The site on this target, a fused histidine kinase with GAF domain/response regulator receiver from Massilia, posed a problem of mixed chemistry. A binder had to cover a largely nonpolar helical surface while accommodating the charged side chains and exposed loop backbone beside it.

Target sequence: MDQLLLHEPTPRVLVVDDNVDAADILATLLSVFDCTVQVAYSGSEALALGEALRPQLVILDLDMPGMDGCETARRMREQSWGPQACIAALTAWSGGDIPCCIVEAGMDYHFTKPMRVDALVDILAALRA

Starting minibinder, 63 residues: SPIEEKYFSIPDKETRQSFVRSVDLYKNGNFKEGLELFLEVAKSLTRKERMEFVEYALDMLGL

Backbone model:
């Protein structure tokens, strides 16, 4: 039985976080769902990997002091795969207003840490549809 | 521990204890070993159990 070609493609996910351990842990945790997960540790690496991988979901950690996540998202939207991708901001911040750059960069979701698994699974299911 | 047994529907106690050990390894900076144990535990889980397992891990690690 080989249904891979007839099945919806497994969603391609890119995790972006300059904290190497956090990125690797999150990617490993997500790998137990039906998706392929790759990691980028900087905005420039994410843009380079994005061109080859053409991810359908980008989980972009905005708590990175050394990387402008909103600028990274804007540049992703300029790549050929970017307008179709779902970009989700991930922050530790749970109070107050959503940063303007999330809206201005055209990000589709904002998650506060810890990430809600039910919300993630819903996004992955929607990508398959 | 009460967290292991209260928050998971996993019937096998040894598997639940292995999950707790994987989280402890992460918290103590043993990321590679903890990730390896996590993946082994996940092989024995149903989809619902994997969702609960991952949610617990994300919560405990602040991710």
């Amino acid at each position: 039985m080989d249904q891979l070609l007839l099945h919806e493609p497994t969603p391609r996910v890119l995790v972006v976080d300059d904290n190497v351990d956090a990125a690797d842990i999150l990617a490993t945790l997500l790998s137990v769902f039906d998706c392929t997960v790759q990691v980028a540790y900087s905005g420039s690496e994410a843009l380079a990997l994005g061109e080859a991988l053409r991810p359908q979901l980008v989980i972009l950690d905005l708590d990175m002091p050394g990387m402008d996540g909103c600028e990274t998202a804007r540049r992703m939207r300029e790549q050929s795969w970017g307008p179709q991708a779902c970009i989700a901001a991930l922050t530790a911040w749970s109070g107050g207003d959503i940063p303007c750059c999330i809206v201005e960069a055209g990000m589709d979701y904002h998650f506060t840490k810890p990430m809600r698994v039910d919300a993630l699974v819903d996004i992955l299911a929607a990508l398959r549809a | 521990s009460p967290i292991e047994e209260k928050y998971f529907s996993i019937p096998d106690k040894e598997t639940r204890q292995s999950f707790v050990r994987s989280v402890d390894l992460y918290k103590n900076g043993n990321f590679k070993e903890g990730l390896e144990l996590f993946l082994e535990v996940a092989k024995s889980l149903t989809r619902k159990e994997r969702m609960e397992f991952v949610e617990y891990a994300l919560d405990m690690l602040g991710l």

All structures were computed, and every statement about binding was inferred from them rather than measured.

In the starting model, binder helix 3 lay along the target helix bearing I25, T28, L29 and V32. Binder helix 4 extended across target L29 and F33 to V117 and V121, and the binder's last residue met the target loop at M115. Each variant was made from the current lead, initially this starting design, and compared with it.

The first variant carried L58I in helix 4, where the leucine had rested against target L29 and M115. The mutation was predicted to weaken binding. The variant could not be placed reliably on the target, so its contacts were unknown. Because isoleucine matches leucine in size but branches closer to the backbone, the result suggested that shape mattered here.

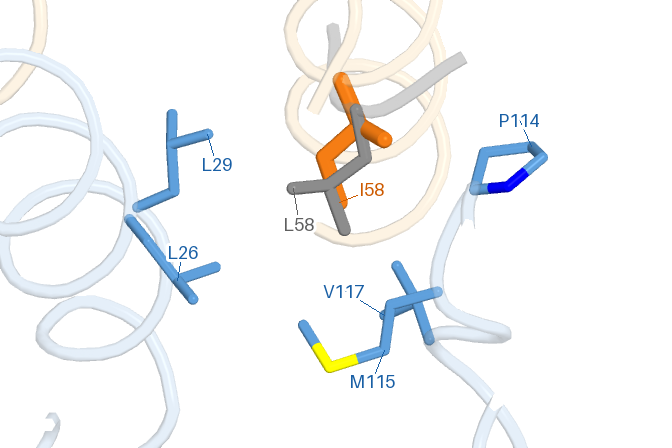
Binder L58I near target L29, P114 and M115, with the old side chain in gray, the new one in orange and target residues in blue. Dashes in these pictures mark polar contacts in a single prediction; the discussion ignores those that don't recur across predictions.

L39Y and L58Q were introduced together, replacing a helix 3 leucine that touched target T28 and the leucine against target L29 and M115. Predicted affinity was much lower, and no dependable binding arrangement emerged. A polar amide on a nonpolar patch was a plausible cost, as was the bulk of tyrosine, but their effects could not be separated.

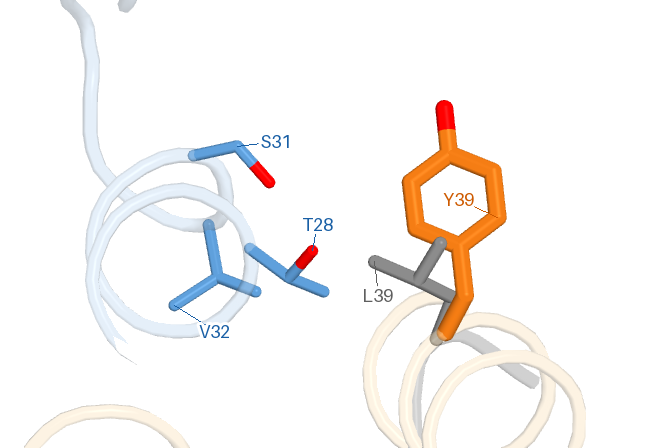
Binder L39Y, superimposed on the earlier design's pose, beside target T28, S31 and V32.

M51E placed an acid in helix 4, where methionine had contacted target F33, V117 and V121. Predicted affinity was essentially unchanged, and the mutation was not kept. The glutamate reached the same residues, although binder L39 lost contact with target T28. Its methylene groups probably supplied some of the packing that methionine had provided.

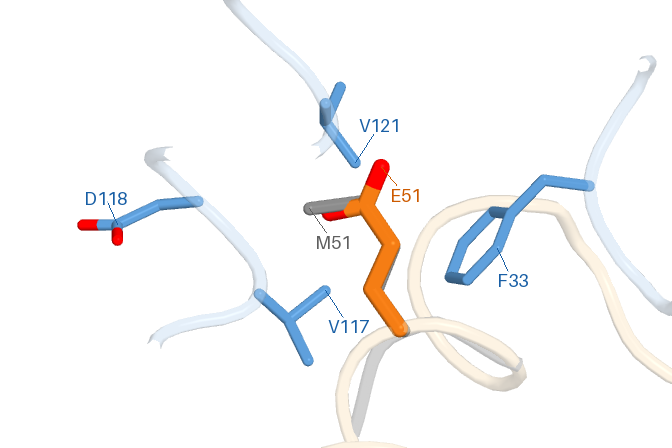
Binder M51E with target F33, V117, D118 and V121.

The next variant combined A57F and L63H. Binder A57 in helix 4 had faced target L29, while the terminal L63 had touched target A22 and I25 and shared a backbone hydrogen bond with M115. The pair was expected to reduce affinity sharply. The modelled complex was uncertain, leaving crowding by phenylalanine and poorer nonpolar packing by histidine as possible causes.

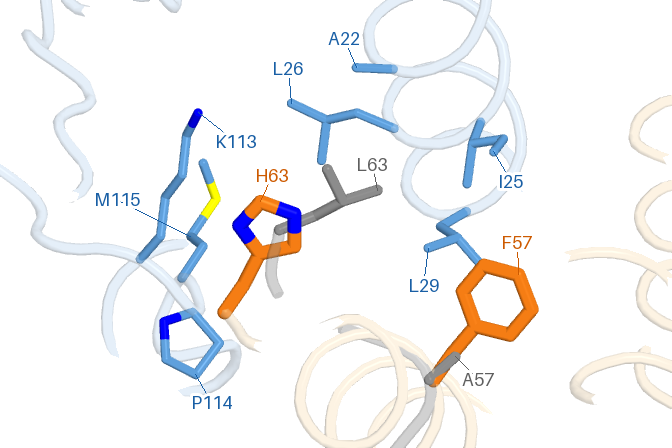
Binder L63H and A57F, overlaid on the earlier design's pose, near target A22, I25, L29 and M115.

F31Y and V54L altered a helix 3 ring lying against target D21 and I25 and a helix 4 valine seated among target L29, F33 and V117. Together they were predicted to weaken binding greatly. No trustworthy contacts could be assigned. Leucine may have overfilled the valine's space, although the added tyrosine hydroxyl could also have contributed.

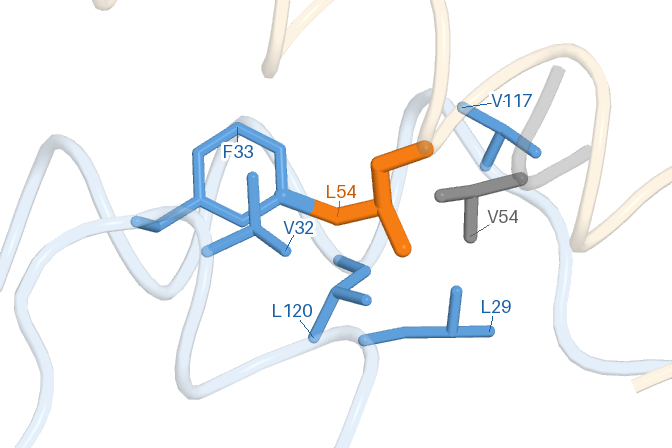
Binder V54L among target L29, V32, F33 and V117.

In helix 4, R47N was paired with A57G. The arginine had only grazed target V121, and the alanine had touched target L29. Predicted affinity was lower, with the binder's position unresolved. Glycine removes a contacting methyl group and tends to destabilize helices, which offered a likely explanation, but neither mutation was tested alone.

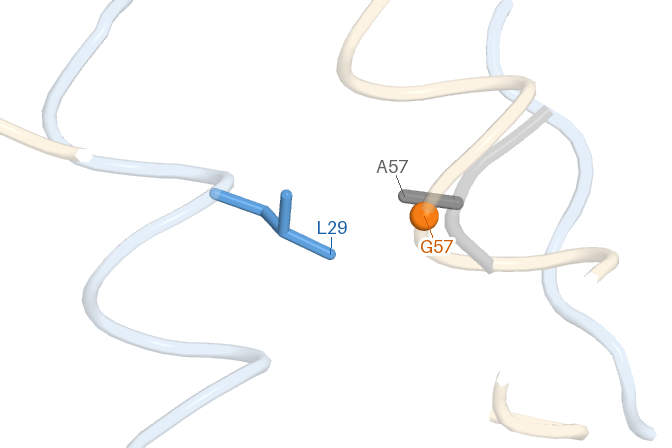
Binder A57G opposite target L29.

L35Y and D59A replaced a helix 3 leucine on target I25 and T28 and a helix 4 aspartate against target P114. This combination was expected to reduce affinity. It gave no well-defined complex, and either a poorly fitting ring or the loss of the aspartate contact might have been responsible.

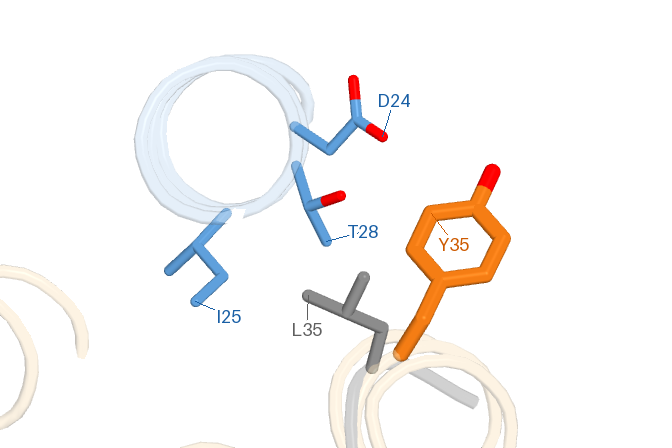
Binder L35Y beside target D24, I25 and T28.

R50W exchanged a helix 4 arginine that both lay against target V32 and hydrogen-bonded to its backbone. Predicted affinity fell steeply, and the variant had no reliable orientation on the target. A rigid indole probably could not reproduce the reach and hydrogen-bond geometry of the long, flexible arginine.

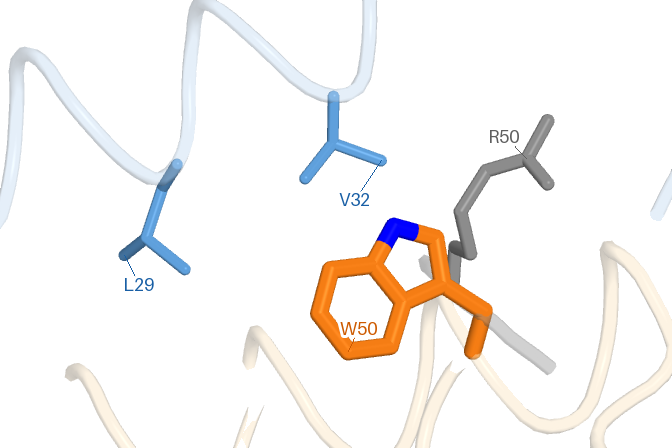
Binder R50W near target L29 and V32.

R47E reversed the charge of the binder residue that skimmed target V121. It was expected to leave affinity about the same, and the starting design remained the current lead. Glutamate made similarly marginal contact with V121, consistent with a peripheral position that contributed little.

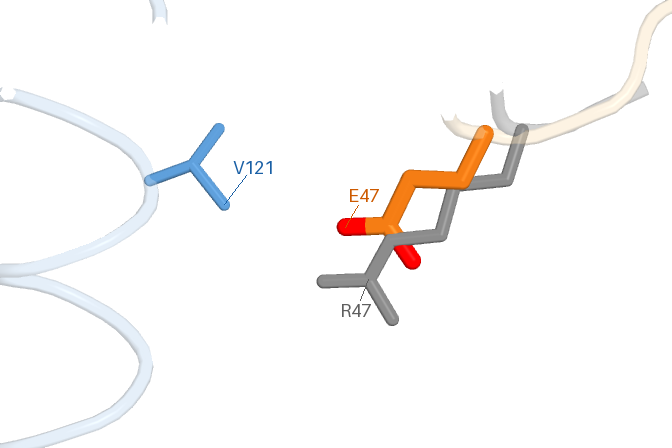
Binder R47E beside target V121.

V54I added a single carbon to the binder valine that met target L29, F33 and V117. This mutation was predicted to weaken binding severely. Although the new contacts could not be established, the result agreed with that of the variant containing V54L and suggested little room beyond a valine.

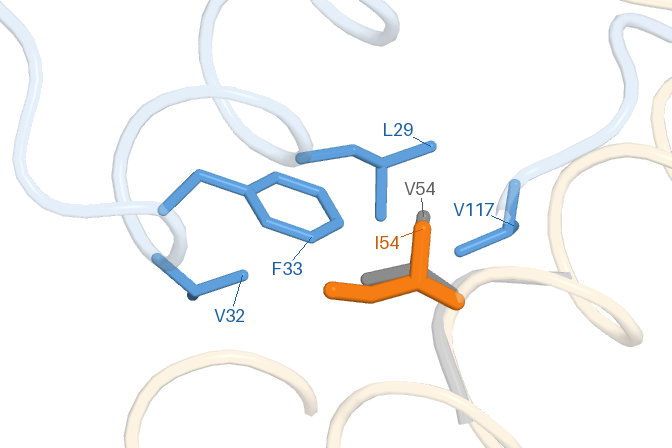
Binder V54I with target L29, V32, F33 and V117.

L35F put an aromatic ring in place of the binder leucine on target I25 and T28. Predicted affinity was lower, and the docking geometry was uncertain. Taken with the variant containing L35Y, this suggested that a broad, flat ring fitted this stretch of target helix less well than leucine.

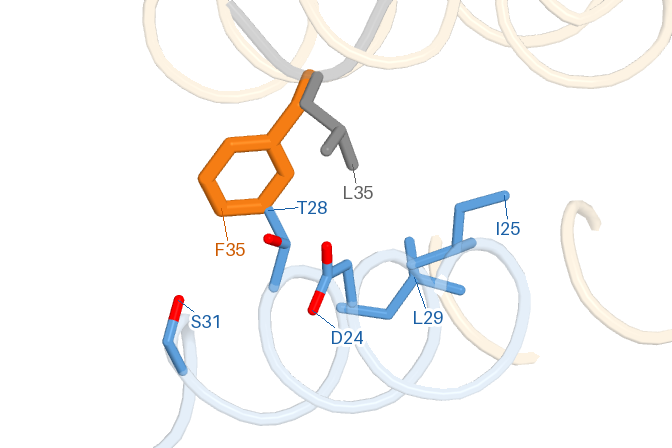
Binder L35F, superimposed on the earlier design's pose, near target D24, I25 and T28.

F31V shortened the helix 3 side chain that lay against target D21 and I25. The mutation was predicted to strengthen binding, and this variant became the current lead. Valine touched the same residues, so the contacts alone did not explain the gain. A compact side chain may have let the helices settle together more easily.

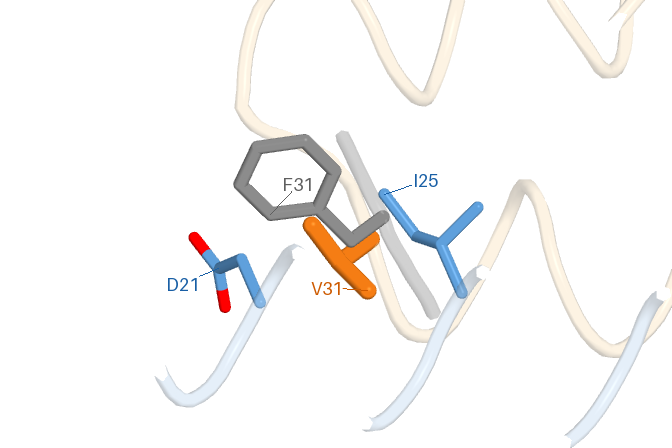
Binder F31V against target D21 and I25.

On that background, M51K replaced the binder methionine spanning target F33, V117 and V121. It was expected to reduce affinity and was not retained. Lysine kept only the V117 contact. Since glutamate had earlier preserved the methionine's contacts at no evident cost, lost packing seemed a better explanation than the mere presence of a charge.

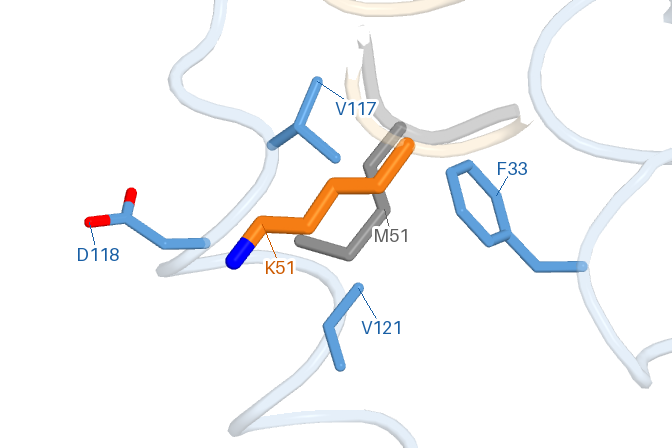
Binder M51K with target F33, V117, D118 and V121.

E55Q converted a helix 4 glutamate resting on target V117 to its amide. Predicted affinity was higher, and the mutation joined F31V in the current lead. Glutamine hydrogen-bonded to the backbone of target M115 and V117 and lay against R116 and V117, while binder M51 gained contact with target D118. Unlike a carboxylate, an amide can donate as well as accept hydrogen bonds, which probably suited this exposed backbone.

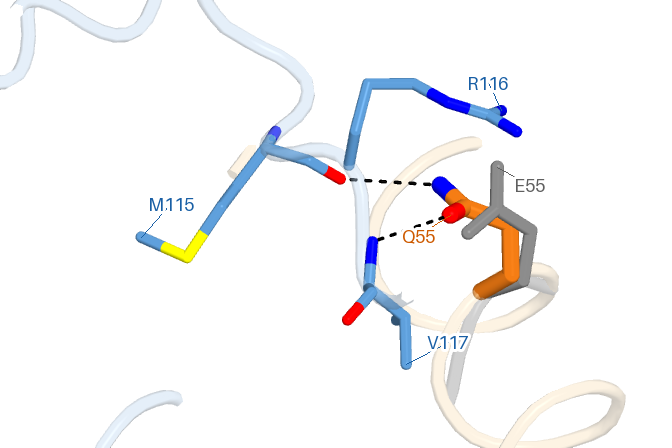
Binder E55Q alongside target M115, R116 and V117.

Y26I changed a tyrosine in binder helix 2 that contacted target I25. It was expected to enhance affinity and was carried forward. Isoleucine retained the same partner, so no new contact accounted for the difference. As at binder position 31, a smaller aliphatic group may have fitted target I25 better than a ring.

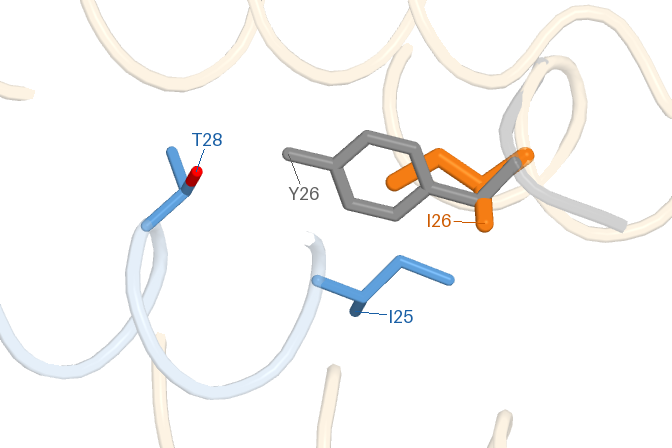
Binder Y26I near target I25 and T28.

L35K and L58P replaced the binder leucines that covered target I25 and T28 and target L29 and M115, respectively. Predicted affinity was far lower, and the current lead stood. No credible arrangement of the complex was obtained. Proline probably disturbed helix 4, and lysine would have brought charge to a largely nonpolar contact, but their shares of the loss were unknown.

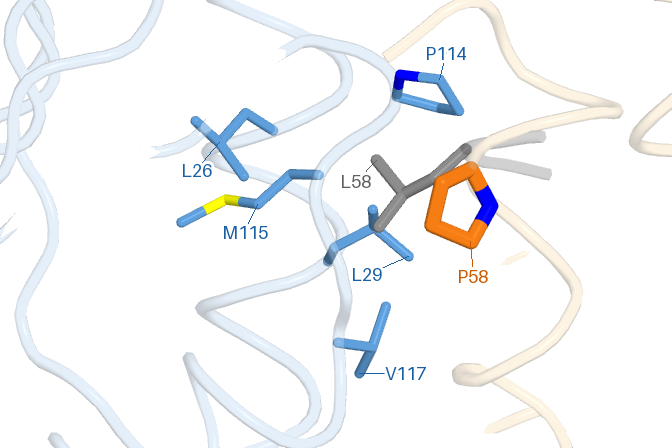
Binder L58P near target L26, L29, P114 and M115.

F19A and F53V removed rings from binder helices 2 and 4, neither of which had touched the target consistently. The pair was predicted to strengthen binding, and both were kept. The new residues also lacked persistent target contacts, but binder F38 regained a contact with target T28 seen in the starting model. Repacking within the binder may have adjusted its binding face, though neither mutation could be credited individually.

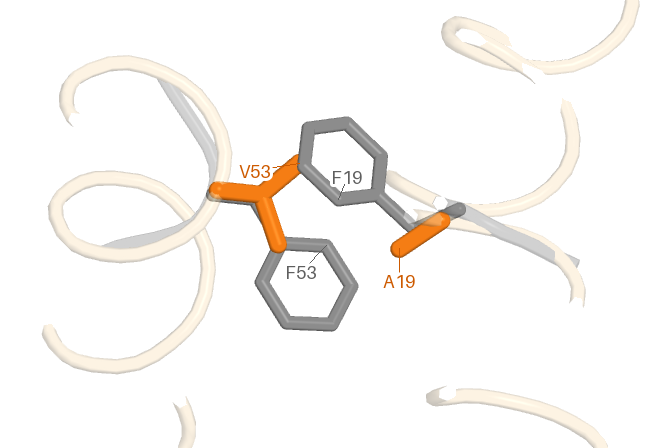
Binder F19A and F53V, with no target residue near enough to be drawn.

The best design overall carried F19A, Y26I, F31V, F53V and E55Q. Its predicted affinity was much higher than that of the starting design, and its interface was modelled with confidence.

Final sequence: SPIEEKYFSIPDKETRQSAVRSVDLIKNGNVKEGLELFLEVAKSLTRKERMEVVQYALDMLGL

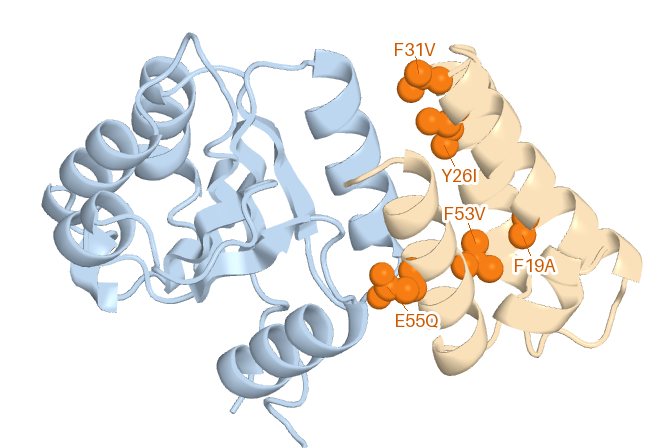
The whole final complex, with the target in pale blue, the binder in pale orange and side chains that differ from the start as orange spheres.

Overall, the predictions favored a closely fitted nonpolar face supported by hydrogen bonds to the target backbone. Binder V54, A57 and L58 covered the area around target L29, with valine preferred to isoleucine at 54 and leucine preferred to it at 58. Around target I25, the aliphatic binder residues I26, V31 and L35 were favored over aromatic rings. Binder F38, L39, A42 and L63 completed the surface, although their individual requirements were not isolated, and position 51 appeared to need a side chain that could span target F33, V117 and V121.

The favored polar groups were arginine at binder position 50, for the backbone of target V32, and glutamine at 55, for the backbone of target M115 and V117. The predictions argued against enlarging binder V54 or placing a ring at 35, tryptophan at 50 or lysine at 51. Less directly, paired mutations cautioned against glycine or phenylalanine at 57 and glutamine or proline at 58.